The target is a DUF2845 domain-containing protein from Pseudomonadota, and the sequence used here may represent a single domain of it. The site is an exposed β-strand together with the neighbouring face of its sheet, a surface rich in polar and charged side chains. The binder is a minibinder of 69 residues. Structures and effects on binding alike are computed predictions, and none has been measured.

Target sequence: MRVRTFLLAVALVCGAPYAHGETLRCGSVLIERGAMRAYVLAKCGEPTSRSEISEPVRARRANGTTYVIGTTTREVWHYERGYGKLPATLTFSEGVLKEIRFGN

Starting binder sequence: MSLEEIVREVIEEFGIKEEVEFEANDEYVKIRIGERTYTHEFGNGVKDLERFRELARMFLELIKEVESQ

In silico complex, binder last:
Amino acid sequence: MRVRTFLLAVALVCGAPYAHGETLRCGSVLIERGAMRAYVLAKCGEPTSRSEISEPVRARRANGTTYVIGTTTREVWHYERGYGKLPATLTFSEGVLKEIRFGN
Amino acid sequence: MSLEEIVREVIEEFGIKEEVEFEANDEYVKIRIGERTYTHEFGNGVKDLERFRELARMFLELIKEVESQ
């Protein structure tokens, strides 16, 4: 009993792998954070659907008031990946992939 | 029932407290809350109202998450 319990504890320590960053396989290519939007599109194809979030970029005047000088965008792409695979959600900021999430 | 009516129902379902302006058709749904604009594009268009509602709910879940920070 004690010997088996000790061995199980050792096996538990050895069996705790951790994923690094999430990756998405598109054919022979692995997509990871930092990938450019255009590269992901070229390698993974069009997403099933996508959303865009736009916000103004503001600058400050000497008197402390602000004014709009441009916009920033974030994009969220959804990939339905077929039977037996979880959907993938990719989040881009300024055209750079920041997050990959699997599942709903 | 129109696509606009479906989106209005979903917005109410999510209980967004801010003033909301929106535009909906079979190519996109655009929602403005304050200074943020959210746009969801339906790749090949949407021909099924039930699917449209599902996508609208997913879209509102994203909006709610972003607004809650």
């Amino acid at each position: 009993m004690r010997v088996r319990t000790f061995l199980l504890a050792v096996a538990l320590v050895c069996g705790a792998p951790y994923a690094h960053g999430e990756t998405l396989r598109c054919g022979s290519v692995l997509i990871e954070r930092g990938a450019m939007r255009a590269y992901v599109l070229a390698k993974c194809g069009e997403p099933t659907s996508r959303s865009e979030i736009s916000e103004p970029v503001r600058a400050r005047r000497a008197n402390g008031t602000t004014y709009v000088i441009g916009t920033t965008t974030r994009e969220v792409w959804h990939y339905e990946r077929g039977y037996g695979k979880l959907p993938a959600t990719l989040t881009f900021s300024e055209g750079v992939l920041k997050e990959i999430r699997f599942g709903n | 029932m129109s696509l606009e009516e479906i989106v209005r129902e979903v917005i109410e379902e999510f209980g967004i407290k801010e003033e909301v302006e929106f535009e909906a058709n079979d190519e996109y749904v655009k929602i403005r809350i304050g200074e943020r604009t959210y746009t969801h594009e339906f790749g090949n268009g949407v021909k099924d109202l039930e699917r449209f509602r599902e996508l609208a709910r997913m879209f509102l879940e994203l909006i709610k998450e972003v607004e809650s920070q």

In the starting model, the binder's third strand runs antiparallel to the target strand, with binder Thr37, Thr39 and Glu41 making backbone hydrogen bonds to target Ser54, Glu52 and Arg50, respectively. Binder Glu35, Arg36 and Glu41 form salt bridges with target Arg58, Glu55 and Arg50. Binder Tyr38 lies against target Ile53, and binder His40 hydrogen-bonds to target Ser51. From the binder's second helix, Phe59 and Leu62 reach target Ser51 and Val76. Each step mutates the best binder so far, called the incumbent, and is compared with it.

The first step, Tyr38→Lys/His40→Met, has a strongly negative predicted effect, and the starting design is retained. The variant cannot be placed reliably on the target, so its contacts are unknown. Lysine replaces the aromatic ring that covered target Ile53, and methionine is a poor substitute for histidine as a hydrogen-bond partner of target Ser51. Either loss could contribute.

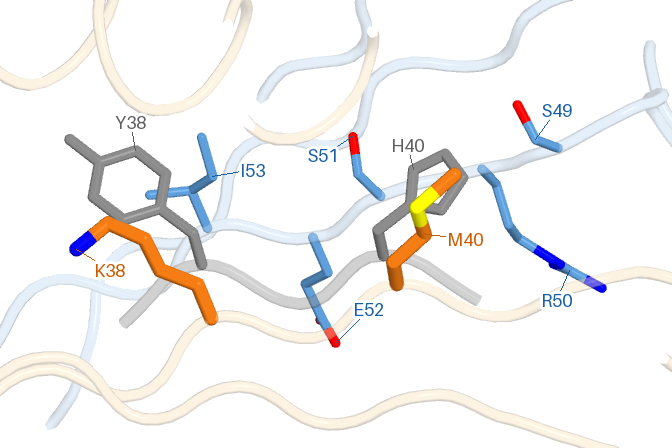
Binder mutations Tyr38→Lys/His40→Met beside target Ser49 to Ile53, with old side chains in gray, new ones in orange and target residues in blue. Only one of the repeated predictions is pictured each time, with dashes for its possible hydrogen bonds; only those that persist from model to model count as bonds in the text.

For Glu23→Ser/Thr37→Tyr/His40→Tyr/Lys64→Arg, the predicted effect is strongly negative, with no dependable binding mode. Binder Glu23 and Lys64 had no persistent contact with the target, whereas Thr37 and His40 belong to the pairing strand. Large rings opposite target Ser54 and Ser51 may crowd the junction, although the step does not separate the mutations.

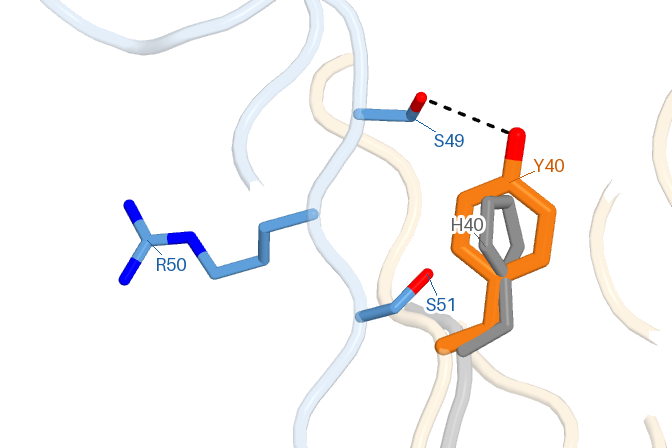
Binder His40→Tyr with target Ser49, Arg50 and Ser51.

Arg36→His/Tyr38→Arg/Met58→Phe/Leu62→Ile gives a large negative predicted effect and leaves the docking uncertain. Binder Arg36 lay near the like charge of target Arg74, but it also formed a salt bridge with target Glu55, which a shorter, mostly neutral histidine is unlikely to keep. Arginine at binder position 38 puts a charge opposite the nonpolar target Ile53. The helix mutations reshape a glancing contact with target His78 and a closer one with target Val76.

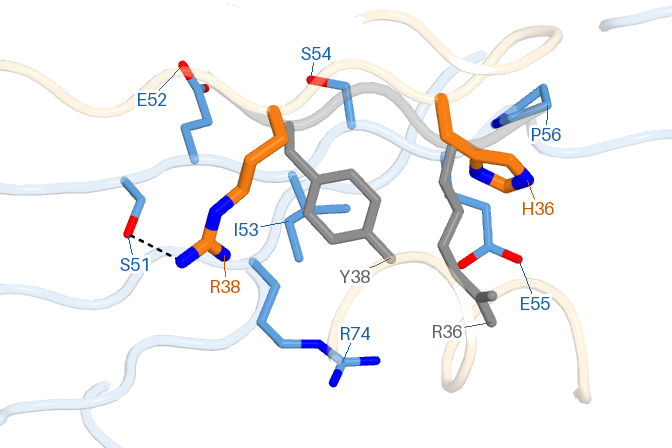
Binder Arg36→His/Tyr38→Arg with target Ser51 to Pro56 and Arg74.

With Glu35→Ile/Gly43→Thr, the predicted effect is negative, and no well-defined complex emerges. These mutations lie in the loops at either end of the pairing strand. Binder Glu35 rested on target Pro56 and paired with target Arg58, a charge interaction that isoleucine cannot supply. Binder Gly43 only grazed target Thr48, and a β-branched residue may fit this loop poorly.

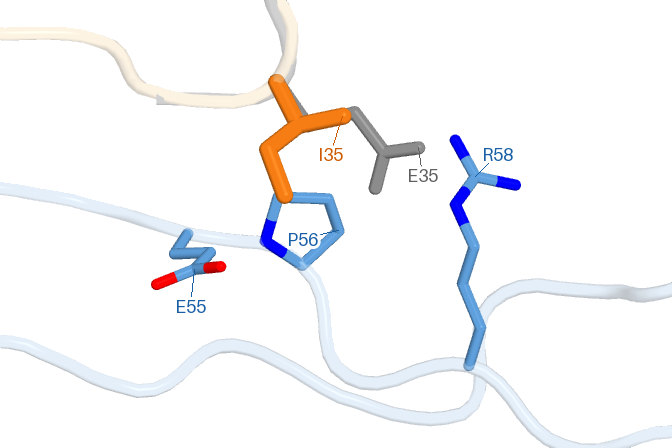
Binder Glu35→Ile near target Glu55, Pro56 and Arg58.

The single mutation Thr37→Ser has a negative predicted effect, and the binder's position becomes uncertain. Binder Thr37 engaged target Ser54 through its backbone, which serine could also do, so the contacts do not explain the result. Serine's lower preference for β-strands might matter in this particular design.

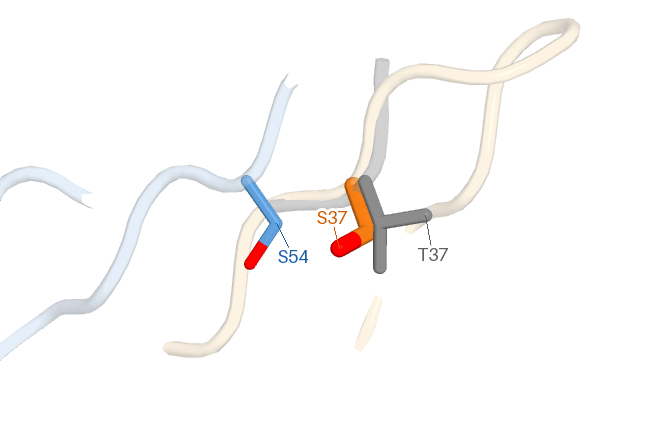
Binder Thr37→Ser opposite target Ser54.

A strongly negative effect is predicted for Thr37→Val/Phe59→Leu, again without a trustworthy placement. Valine retains the branched shape of threonine opposite target Ser54 but lacks its hydroxyl. Leucine removes the helix ring that lay against target Ser51 and that may also support the binder's own strand. Their separate contributions are unknown.

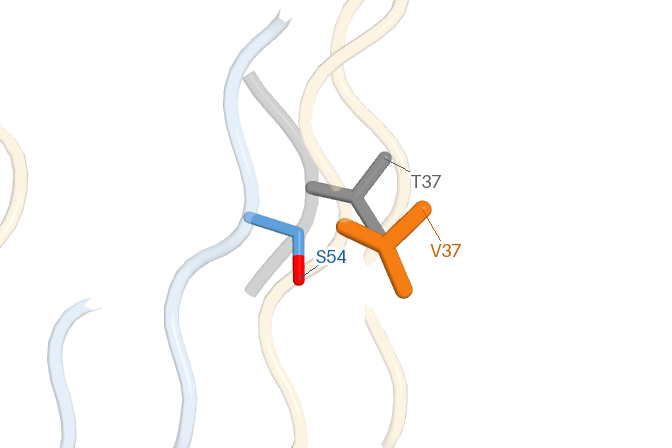
Binder Thr37→Val opposite target Ser54.

Asp26→Glu/Glu41→Thr is predicted to be essentially neutral, and the incumbent stays. Binder position 26 is a loop site with no lasting target contact in either form. Thr41 keeps the backbone hydrogen bond to target Arg50 while giving up the salt bridge and side-chain packing of Glu41. This suggests that the backbone matters more here than the charge pair.

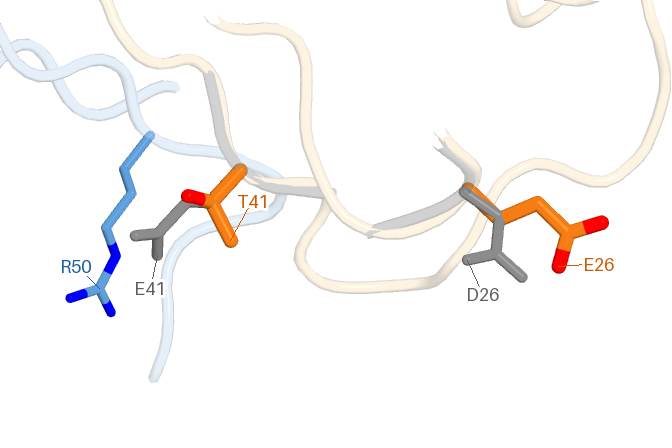
Binder Asp26→Glu/Glu41→Thr, shown with target Arg50.

The predicted effect of Glu35→Asp/His40→Phe is strongly negative, and the model finds no convincing arrangement of the two chains. Aspartate keeps the charge but has less reach toward target Pro56 and Arg58. Phenylalanine offers no side-chain hydrogen bond to target Ser51. Like the methionine and tyrosine tried at binder position 40, it is bulky and largely nonpolar, though each came with other mutations.

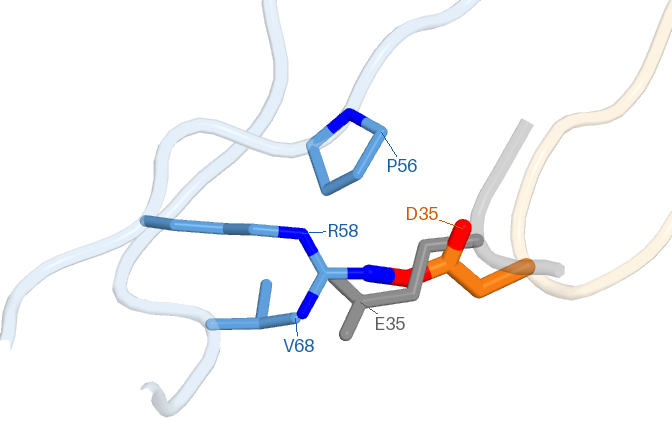
Binder Glu35→Asp with target Pro56, Arg58 and Val68.

His40→Thr/Ser68→Asn has a strongly positive predicted effect, and the variant becomes the incumbent. Binder Thr40 keeps a hydrogen bond to target Ser51, sits closely against that residue and adds a hydrogen bond to the backbone of target Arg50. Elsewhere, binder Phe42 comes to rest on target Ser49, and binder Glu65 gains a salt bridge with target Arg101. A small, strand-favoring side chain with a hydroxyl plausibly lets the two surfaces settle closer together. Position 68, near the binder's C terminus, stays clear of the target, so Thr40 is the likelier cause, although it is not tested alone.

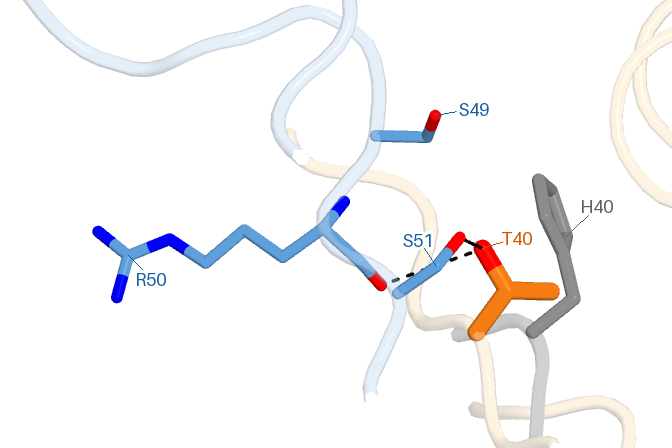
Binder His40→Thr with target Ser49, Arg50 and Ser51.

For Met58→Ile, the predicted effect is positive, and the mutation is carried forward. In the incumbent, binder Met58 lies against target His78, and isoleucine maintains that contact. Because the partner is unchanged, the gain may reflect a better fit of the compact, less flexible side chain between the binder helix and the target sheet.

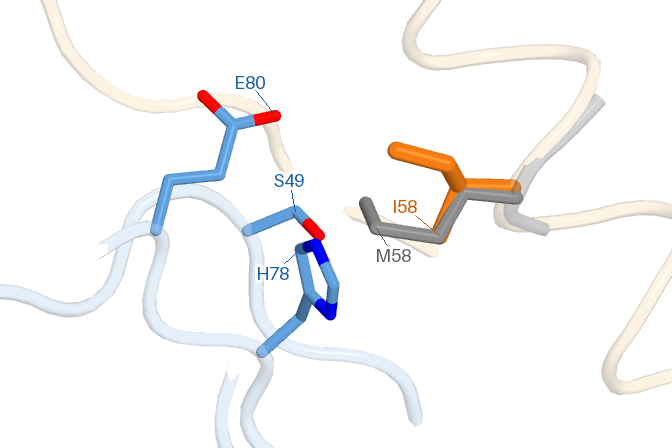
Binder Met58→Ile with target Ser49, His78 and Glu80.

Arg36→Tyr/Thr39→Leu/Arg51→Phe/Phe59→Tyr produces a large negative predicted effect, and the binding mode is no longer well determined. Binder Arg36 and Arg51 formed salt bridges with target Glu55 and Glu80, and neutral rings can preserve neither. Leucine replaces a strand-favoring residue paired with target Glu52, while Tyr59 adds a hydroxyl to the ring beside target Ser51. The lost charge pairs are a plausible but unisolated cause.

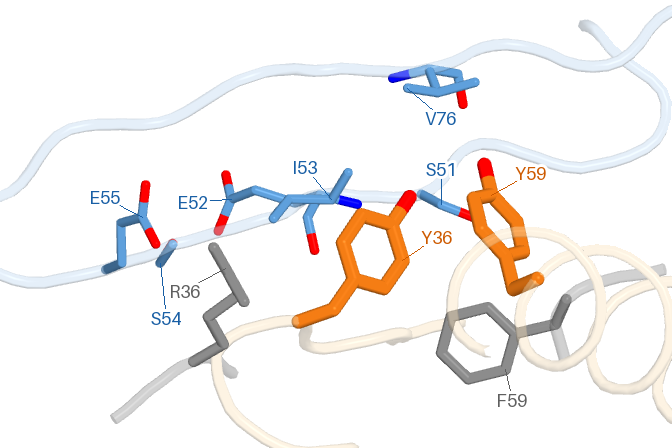
Binder Arg36→Tyr/Phe59→Tyr, with the variant laid onto the earlier design's pose, beside target Ser51 to Glu55 and Val76.

With Phe14→Val/Asp26→Glu/Thr37→Ser/Gly43→Ala, the predicted effect is positive, and all of these mutations pass into the new incumbent. Binder Ala43 keeps the backbone hydrogen bond that Gly43 had come to make with target Thr48 and adds packing against it, while binder Phe42 loses its contact with target Ser49. Binder positions 14 and 26 remain outside the interface. Binder Ser37 preserves the backbone bond to target Ser54, although the same mutation was unfavorable in the starting design; a better-anchored strand may now tolerate it. The alanine methyl group is the visible addition, but it cannot be assigned the gain on this evidence.

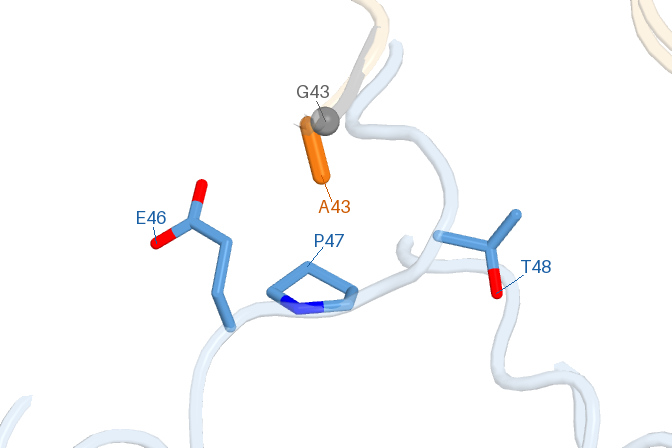
Binder Gly43→Ala with target Glu46, Pro47 and Thr48.

Leu3→Arg/Lys17→Glu leaves predicted binding about the same and is not adopted. The positions lie in the binder's first helix and the following loop. Neither engages the target before or after mutation, consistent with the indifference to their charge.

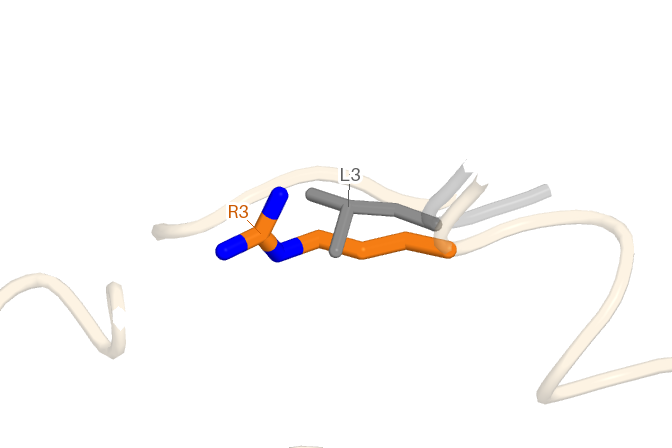
Binder Leu3→Arg, with no target residue close enough to be drawn.

The predicted effect of Asn44→Arg is negative, so the incumbent is kept. Neither residue makes a sustained target contact, and the interface offers no direct explanation. Asparagine adopts turn conformations readily, and replacing it might disturb the binder loop that presents Ala43 to target Thr48.

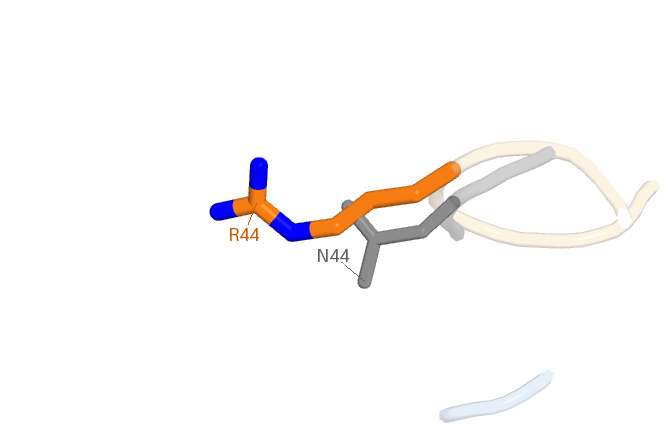
Binder Asn44→Arg, with no target residue within drawing range.

Glu54→Met/Leu55→Ile has a strongly negative predicted effect. Binder Glu54 sat close to the like charge of target Glu80, and methionine removes that apparent repulsion while making only slight contact. Binder Leu55 brushed target Thr48 and Glu80, whereas isoleucine brushes target Thr48 and Ser49. Such small differences do not account for the size of the loss. The cause may lie within the binder's second helix, for example in the packing around position 55.

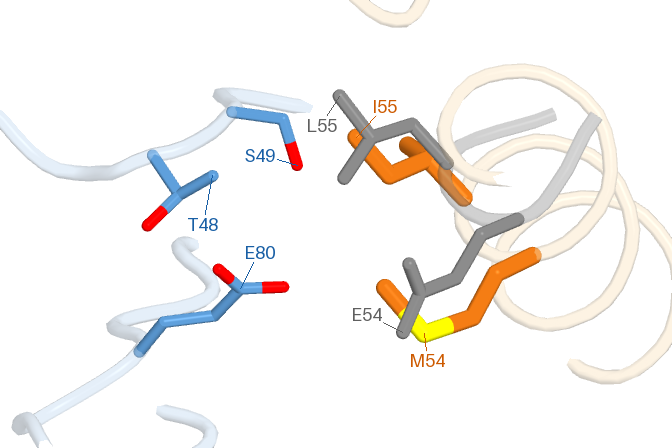
Binder Glu54→Met/Leu55→Ile with target Thr48, Ser49 and Glu80.

No appreciable change is predicted for Glu27→His, and the incumbent stands. This binder loop position is not part of the interface with either side chain, so removing its charge costs no target interaction.

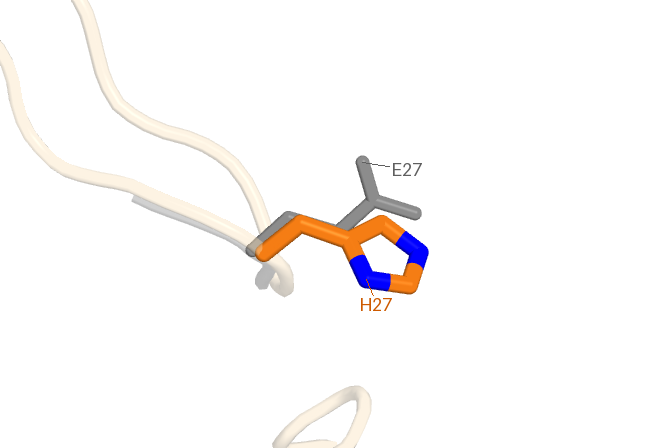
Binder Glu27→His, with no target residue near enough to appear.

For Leu55→His/Glu65→Lys, the predicted effect is strongly negative. Binder Lys65 turns the salt bridge with target Arg101 into an encounter between positive charges. Binder His55 retains only a light touch on target Thr48, and the salt bridge from binder Arg51 to target Glu80 also disappears. Charge reversal is a natural explanation, but both variants that replace Leu55 fare much worse, so that mutation may contribute too.

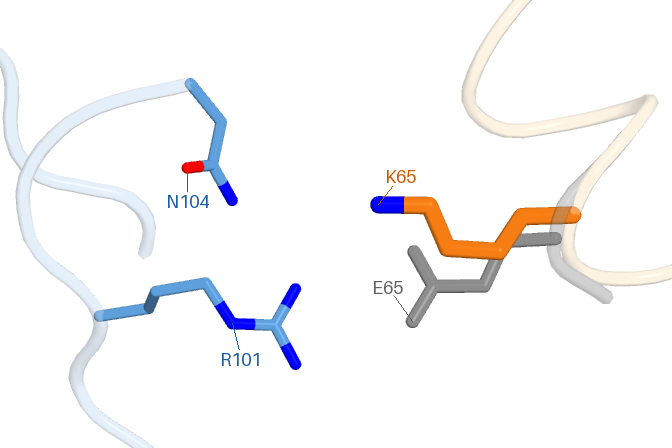
Binder Glu65→Lys with target Arg101 and Asn104.

The best design overall carries Phe14→Val/Asp26→Glu/Thr37→Ser/His40→Thr/Gly43→Ala/Met58→Ile/Ser68→Asn. Its predicted binding is far better than that of the starting design, and its interface is modelled with confidence.

Final binder sequence: MSLEEIVREVIEEVGIKEEVEFEANEEYVKIRIGERSYTTEFANGVKDLERFRELARIFLELIKEVENQ

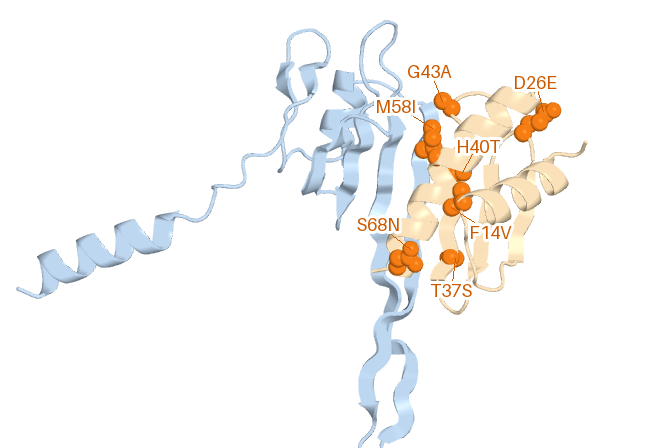
The whole final complex, with the target in pale blue, the binder in pale orange and side chains that differ from the start as orange spheres.

Against this target, the predictions favor a binder that extends the sheet, with positions 37, 39, 41 and 43 bonding through the backbone to target Ser54, Glu52, Arg50 and Thr48. They favor a small hydroxyl-bearing residue, threonine, at binder position 40 opposite target Ser51, and alanine suits position 43. Nonpolar and aromatic side chains complete the interface: binder Tyr38 on target Ile53, Ile58 on target His78, Phe59 on target Ser51, and Leu62 on target Ile53 and Val76. Around them, the preferred design pairs acidic binder positions 35 and 65 with target Arg58 and Arg101, and basic binder positions 36 and 51 with target Glu55 and Glu80. The charge at binder position 41 appears dispensable.

The predictions disfavor variants with bulky residues at binder position 40, a positive charge at 38 or 65, or no arginine at 36, although each of these was tried only alongside other mutations. They also favor leaving binder Asn44 and Leu55 in place despite their scant target contact, and they accept serine at binder position 37 only in the design with further strand and helix mutations.